# Nanobody mutations against a DUF2283 protein

Target, a bacterial DUF2283 domain-containing protein: MNISYDKQADAMYIRFQEDKVEKTIKIQEGIIIDINSNGNLLGIELLDVSLKMPLESLSHIGFDFPIEKHKTLTSA

Starting nanobody, numbered sequentially like the target: QVQLVESGGGLVQPGGSLRLSCAASGITGSIRYMGWYRQAPGKQRELVARSSFDGRTRYADSVKGRFTISRDNDKSTVYLQMNSLKPEDTAVYYCNIIIRLPPPGSYKSSWGQGTQVTVSS

Backbone model:
Amino acid sequence: MNISYDKQADAMYIRFQEDKVEKTIKIQEGIIIDINSNGNLLGIELLDVSLKMPLESLSHIGFDFPIEKHKTLTSA
Amino acid sequence: QVQLVESGGGLVQPGGSLRLSCAASGITGSIRYMGWYRQAPGKQRELVARSSFDGRTRYADSVKGRFTISRDNDKSTVYLQMNSLKPEDTAVYYCNIIIRLPPPGSYKSSWGQGTQVTVSS
Repeated sequence: MNISYDKQADAMYIRFQEDKVEKTIKIQEGIIIDINSNGNLLGIELLDVSLKMPLESLSHIGFDFPIEKHKTLTSA
Repeated sequence: QVQLVESGGGLVQPGGSLRLSCAASGITGSIRYMGWYRQAPGKQRELVARSSFDGRTRYADSVKGRFTISRDNDKSTVYLQMNSLKPEDTAVYYCNIIIRLPPPGSYKSSWGQGTQVTVSS
């Protein structure tokens, strides 16, 4: 997953995977998604990012994954 | 190649009005924004107004309620209606367009040559 921010455009792009864009859909104002020919999500484009959030928030990314299924935390 | 042609600048008395126009040509990508910046002598270029392709608008605090941005998507043209002009609005006004290019997440910013707006008695 790659996250980029363009300061001039005040736009963020979240890329989940690389593929040819088949369709681009506006979900709501300033939130756009790109999908491939199989209907799989390629990325999300956010516009006017500085109006939606403090730019300081872009310095933190948290991932919460349930790890209990990996048996690394248990005596089982 | 993107070309931007501004018009409508000039000399006006305080309290007067002007309407700026910017026609864009040679667009090869998806427009994300069209808008106006200004630069007064000795100052940094600042955003005045910007319209997103989905119709959302953004204004500098100093111009809210006095300036209105609008677009004609069929002509790839953006307008700035400037009312209740003040001497502080004196600047060169630049048209700006931002286009999304392939691959997604890539953008190109293009600028006009500018049009002078002078507000003085």

All structures and binding effects here are computed predictions, not experimental measurements.

## CDR1 and CDR3 along the target's strands

Step 1. R32H+N96H makes the binder's predicted binding worse. In CDR1, R32 forms a salt bridge with target E45 and rests against L47. Histidine reaches both but offers E45 only a hydrogen bond, probably a poor substitute for the charge pair. Binder position 96 has no lasting contact either way.

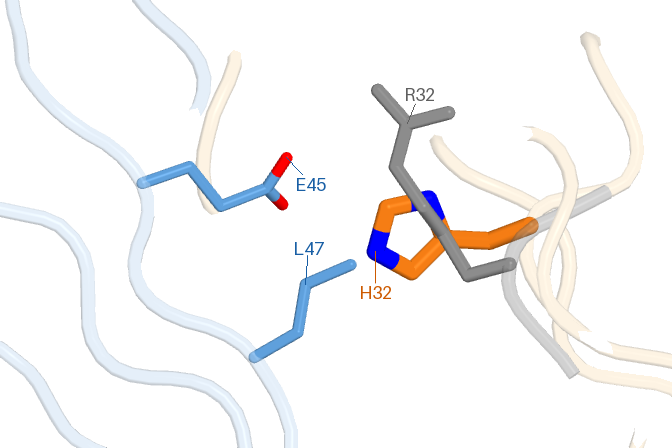
R32H beside target E45 and L47, with the old side chain gray, the new one orange and target residues blue. Throughout, dashed lines are the polar contacts of just the one model drawn; a bond that most other predictions lack is treated as absent in the text.

Step 2. With P104D+G105A in CDR3, predicted binding falls sharply. Binder P104 lies against target Y13 and V21, and its backbone hydrogen-bonds to R15. Aspartate only grazes R15, and the new alanine's contact with Y13 apparently cannot compensate.

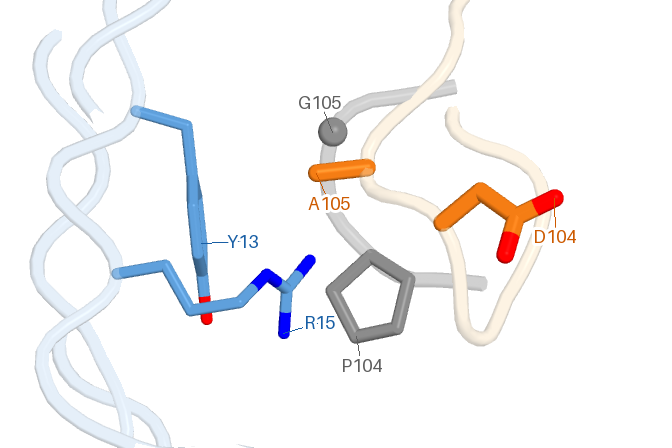
P104D+G105A near target Y13 and R15, with the old binder overlaid on the new pose.

Step 3. The G105S+Y107R mutant looks like a large setback in the model. Binder Y107 sits against target D6, A9, A11 and E45, hydrogen-bonding to E45. Arginine might seem suited to those acids, but the variant cannot be placed reliably, so its contacts are unknown.

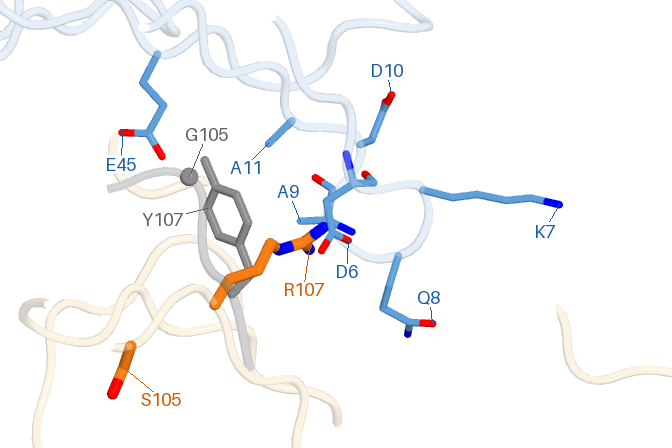
G105S+Y107R overlaid on the earlier pose, near target D6, A9, A11 and E45.

Step 4. For Y33D+Y107K, the computed result is a heavy loss relative to the template, the best design so far. Besides Y107, this removes CDR1's Y33, which touches target A9, L47 and D48 and hydrogen-bonds to the A9 and D48 backbones. Again no trustworthy pose emerges.

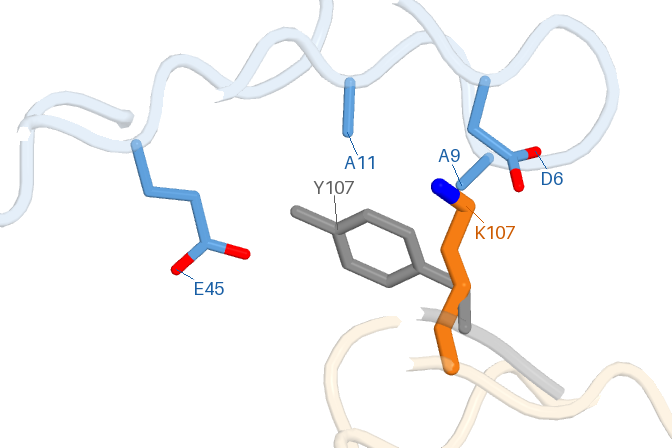
Y107K overlaid on the earlier pose, near target D6, A9, A11 and E45.

Step 5. Y33L+G105S weakens predicted binding. Binder L33 retains only the contact with target A9, while S105 meets Y13. Leucine lacks tyrosine's reach and hydroxyl, which plausibly matters here. Binder R50 also loses its hydrogen bond to the target's Q8 backbone.

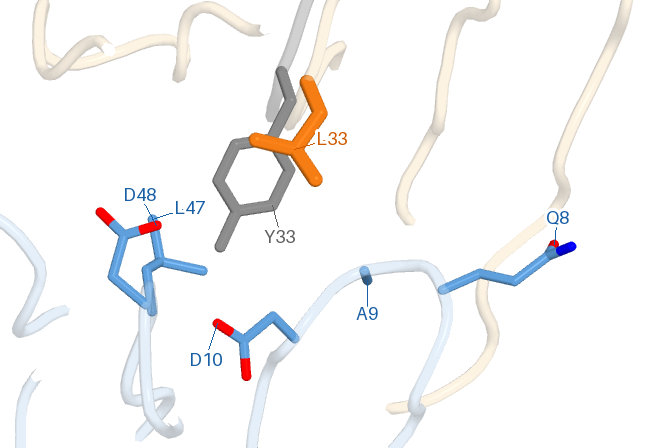
Y33L beside target A9, L47 and D48.

## CDR2 and CDR3 among the target's acidic residues

Step 6. With S52N+R56L in CDR2, predicted binding rises. Binder S52 only brushes target D48, whereas asparagine's amide hydrogen-bonds to both E29 and D48. Leucine at binder position 56 gives up a salt bridge to D48, but stays against both acids and removes a positive charge near target K52. Binder D54 also gains a salt bridge to target K26. Either mutation may be responsible, and both enter the template.

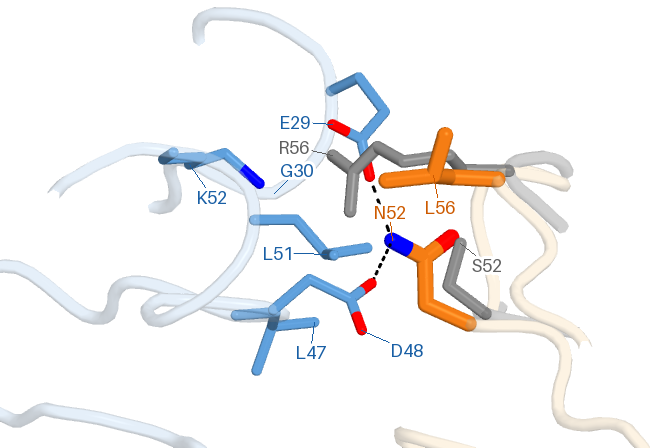
S52N+R56L near target E29, D48 and K52.

Step 7. R100S+Y107E looks far worse in the prediction, with no dependable pose. In the template's CDR3, R100 forms salt bridges with target D34 and E45. Removing that charge while adding a glutamate near target D6 and E45 probably turns attraction into repulsion.

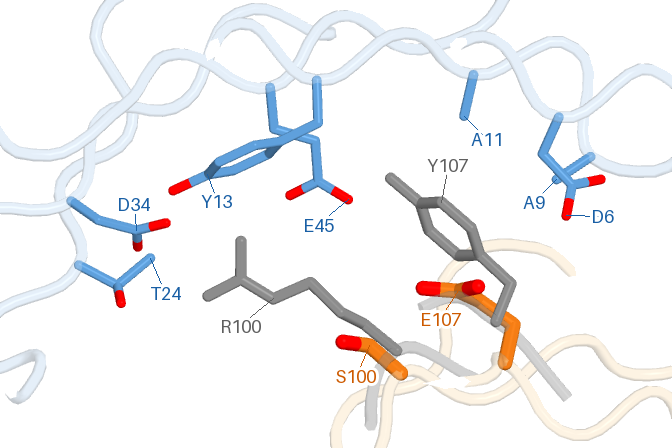
R100S+Y107E overlaid on the earlier pose, near target D6, D34 and E45.

Step 8. For D54Y+L56W, modelled binding comes out below the template's. Binder Y54 reaches target I32 and L47, but forfeits aspartate's salt bridge to K26 and hydrogen bond to the G30 backbone. Binder F53 loses those same hydrophobic partners, so the new ring seems merely to displace its neighbor. W56 touches the same residues as leucine.

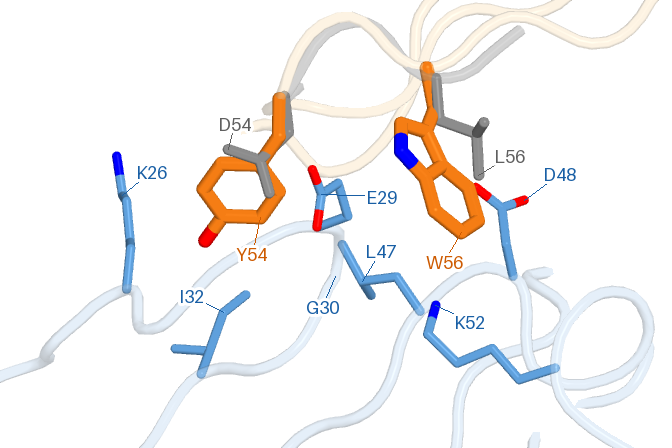
D54Y+L56W near target K26, E29, G30, I32, L47 and D48.

## The CDR3 tip and its surroundings

Step 9. P104T+G105I makes predicted binding much worse. Binder T104 holds none of proline's contacts, although I105 leans on target Y13. Binder I98 and S109 both let go of target Q8, suggesting a disturbance along the whole loop.

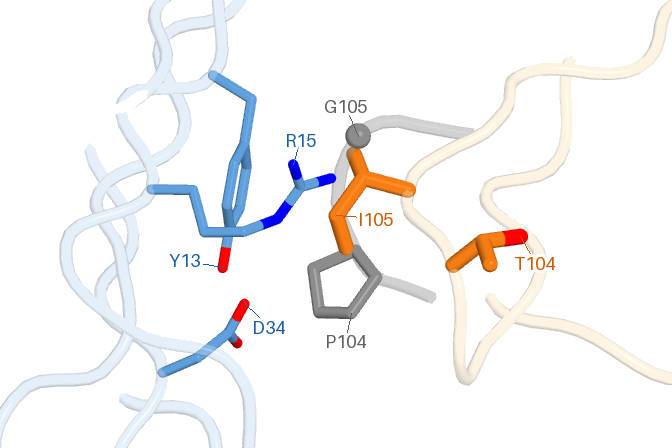
P104T+G105I near target Y13, R15 and D34, with the old binder overlaid on the new pose.

Step 10. With N96Y+Y107H, computed binding drops steeply. Binder H107 keeps the hydrogen bond to target E45 and the contact with A9, but its smaller ring misses D6 and A11. The hydrogen bond alone may be insufficient, though binder Y96, which finds no stable partner, could also contribute.

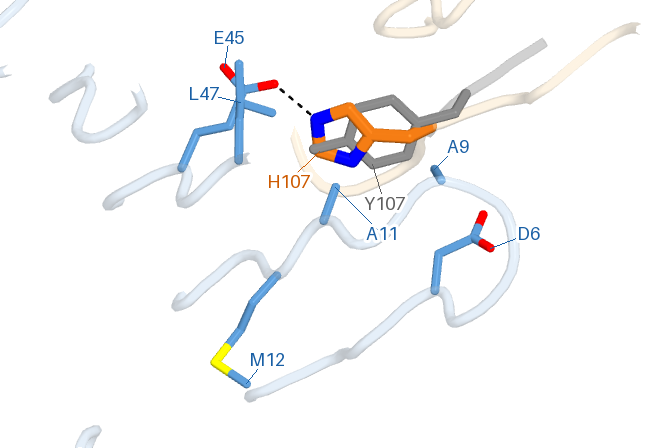
Y107H beside target D6, A9, A11 and E45.

Step 11. The P103R+S106D mutant looks like an improvement in the model. Neither original binder residue holds on to the target. R103 now forms a salt bridge with E18 in a target loop, despite the like charge of nearby R15, while D106 remains uninvolved. The new charge pair is a likely but unisolated cause. Both mutations are kept.

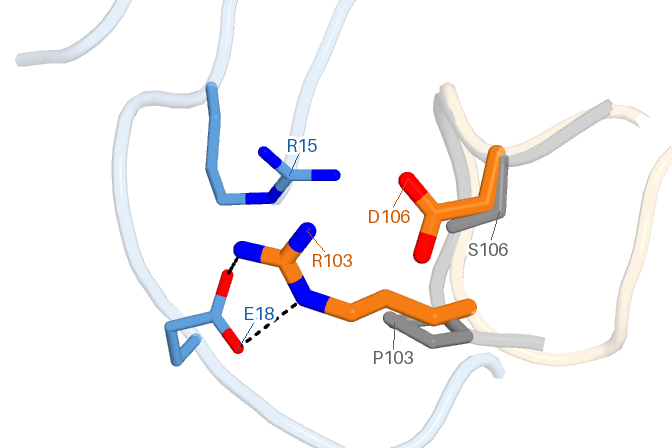
P103R+S106D near target R15 and E18.

## The hydrophobic patches and their polar rims

Step 12. For F53I+T57L in CDR2, the prediction is a gain over the template. Binder F53 lies against target K26, I32 and L47, whereas isoleucine only skims L47. Binder position 57 makes no lasting contact before or after. The contacts do not explain this gain. Both mutations carry forward.

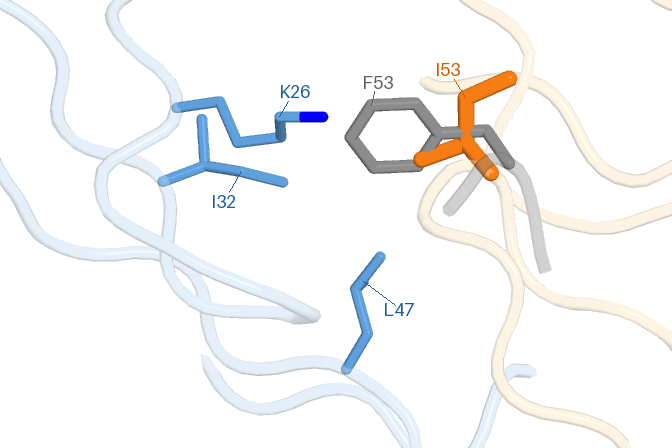
F53I near target K26, I32 and L47.

Step 13. R32F+P104H makes the binder's expected binding far weaker. Binder H104 preserves proline's contacts and adds a hydrogen bond to target D34. Binder F32 touches target A9, A11 and L47 but abandons the E45 salt bridge, and binder Y33 loses its hold on A9 and the D10 backbone. The damage appears to center on CDR1, though histidine cannot be excluded.

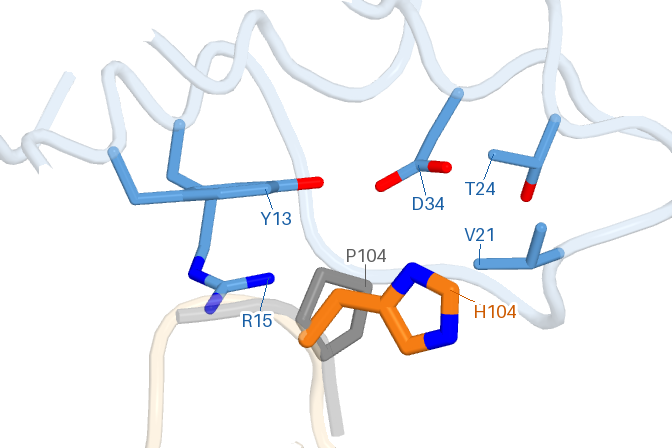
P104H among target Y13, R15, V21 and D34.

Step 14. With D54S+G105L, predicted binding falls a long way. Binder S54 still hydrogen-bonds to the target's G30 backbone but cannot form the K26 salt bridge, and binder N52 and L56 lose target E29. Binder L105 meets target Y13, as other replacements for this glycine do, with no sign of benefit.

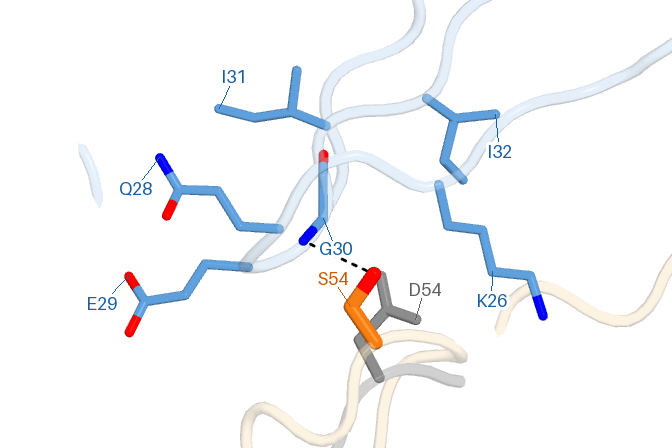
D54S near target K26, E29 and G30.

Step 15. R100L+P104K looks like a big step backward in the model. Binder L100 trades the salt bridges with target D34 and E45 for contact with Y13, and K104 only grazes target N2, R15 and E18. The pose shifts, taking binder R32 off target E45 and L47. The two original residues may help fix the binder's orientation.

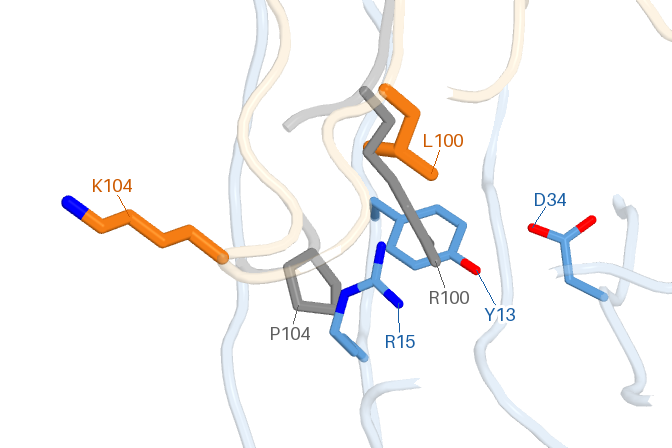
R100L+P104K near target Y13, R15 and D34, with the old binder overlaid on the new pose.

Step 16. For R50V+I53F, the computed outcome is a large loss. Valine in CDR2 is too short and nonpolar to replace arginine's hydrogen bond to the target's Q8 backbone. The restored binder F53 touches target I32, but binder Y33 loses target L47 and N52 loses E29. This reverses part of step 12, so the loss cannot be assigned to R50V alone.

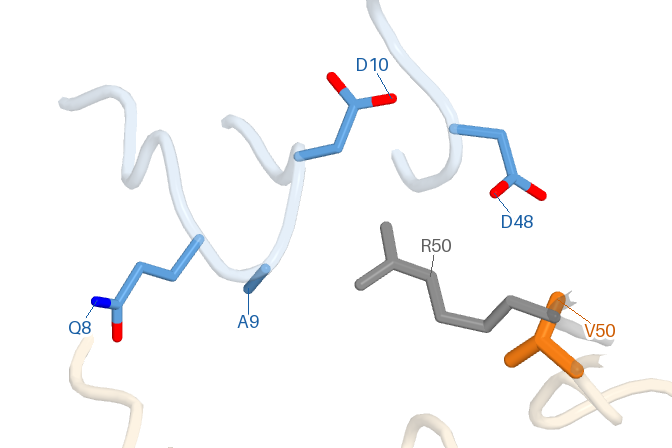
R50V near target Q8, A9, D10 and D48.

Step 17. R32V+L56I greatly weakens predicted binding. Binder V32 touches target L47 but not E45, so all three replacements for R32 lose the salt bridge and occur in poorer designs. Binder I56 keeps target E29 but loses D48, perhaps because it branches closer to the backbone than leucine.

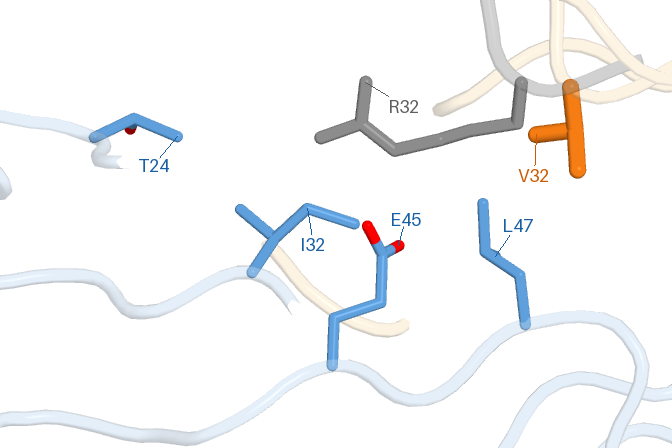
R32V near target E45 and L47.

## The assembled interface

The best design is the template from step 12, carrying S52N+F53I+R56L+T57L+P103R+S106D. It is predicted to bind far better than the starting nanobody, with a confidently modelled interface.

Its sequence: QVQLVESGGGLVQPGGSLRLSCAASGITGSIRYMGWYRQAPGKQRELVARSNIDGLLRYADSVKGRFTISRDNDKSTVYLQMNSLKPEDTAVYYCNIIIRLPRPGDYKSSWGQGTQVTVSS

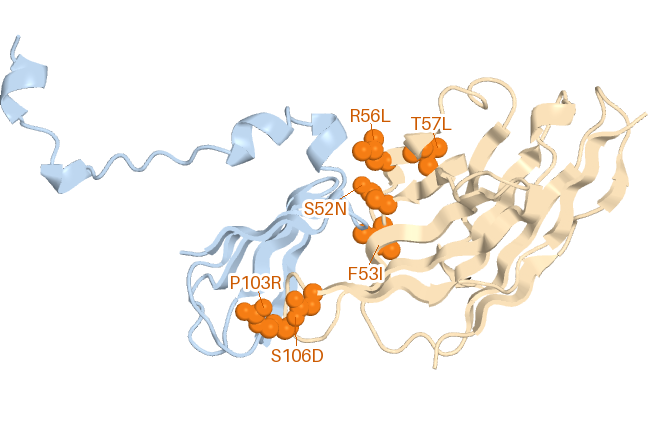
The final complex, with the target pale blue, the binder pale orange and side chains that differ from the start as orange spheres.

Because every step changes two residues, single-position preferences are inferences. The predictions favor arginines at binder positions 32 and 100, facing target E45 and, for R100, also D34. They favor tyrosines at binder positions 33 and 107, which combine broad contact around target A9 with hydrogen bonds. At the CDR3 tip, they favor P104 against target Y13 and V21, a flexible G105, and R103 reaching target E18, introduced alongside D106.

In CDR2, the predictions favor R50 at the target's Q8 backbone, an amide at 52 bridging target E29 and D48, an acid at 54 for target K26, and leucine at 56. The I53 and L57 pair is favored for unclear reasons. Binder R58, which pairs with target D10 and D48, is never varied.

The predictions argue against removing the arginines that face E45, replacing either tyrosine with a smaller or charged residue, remodelling P104 and G105, or placing bulky rings at both 54 and 56. Extra hydrophobic contact does not appear to repay the loss of the salt bridges to target E45, D34 or K26.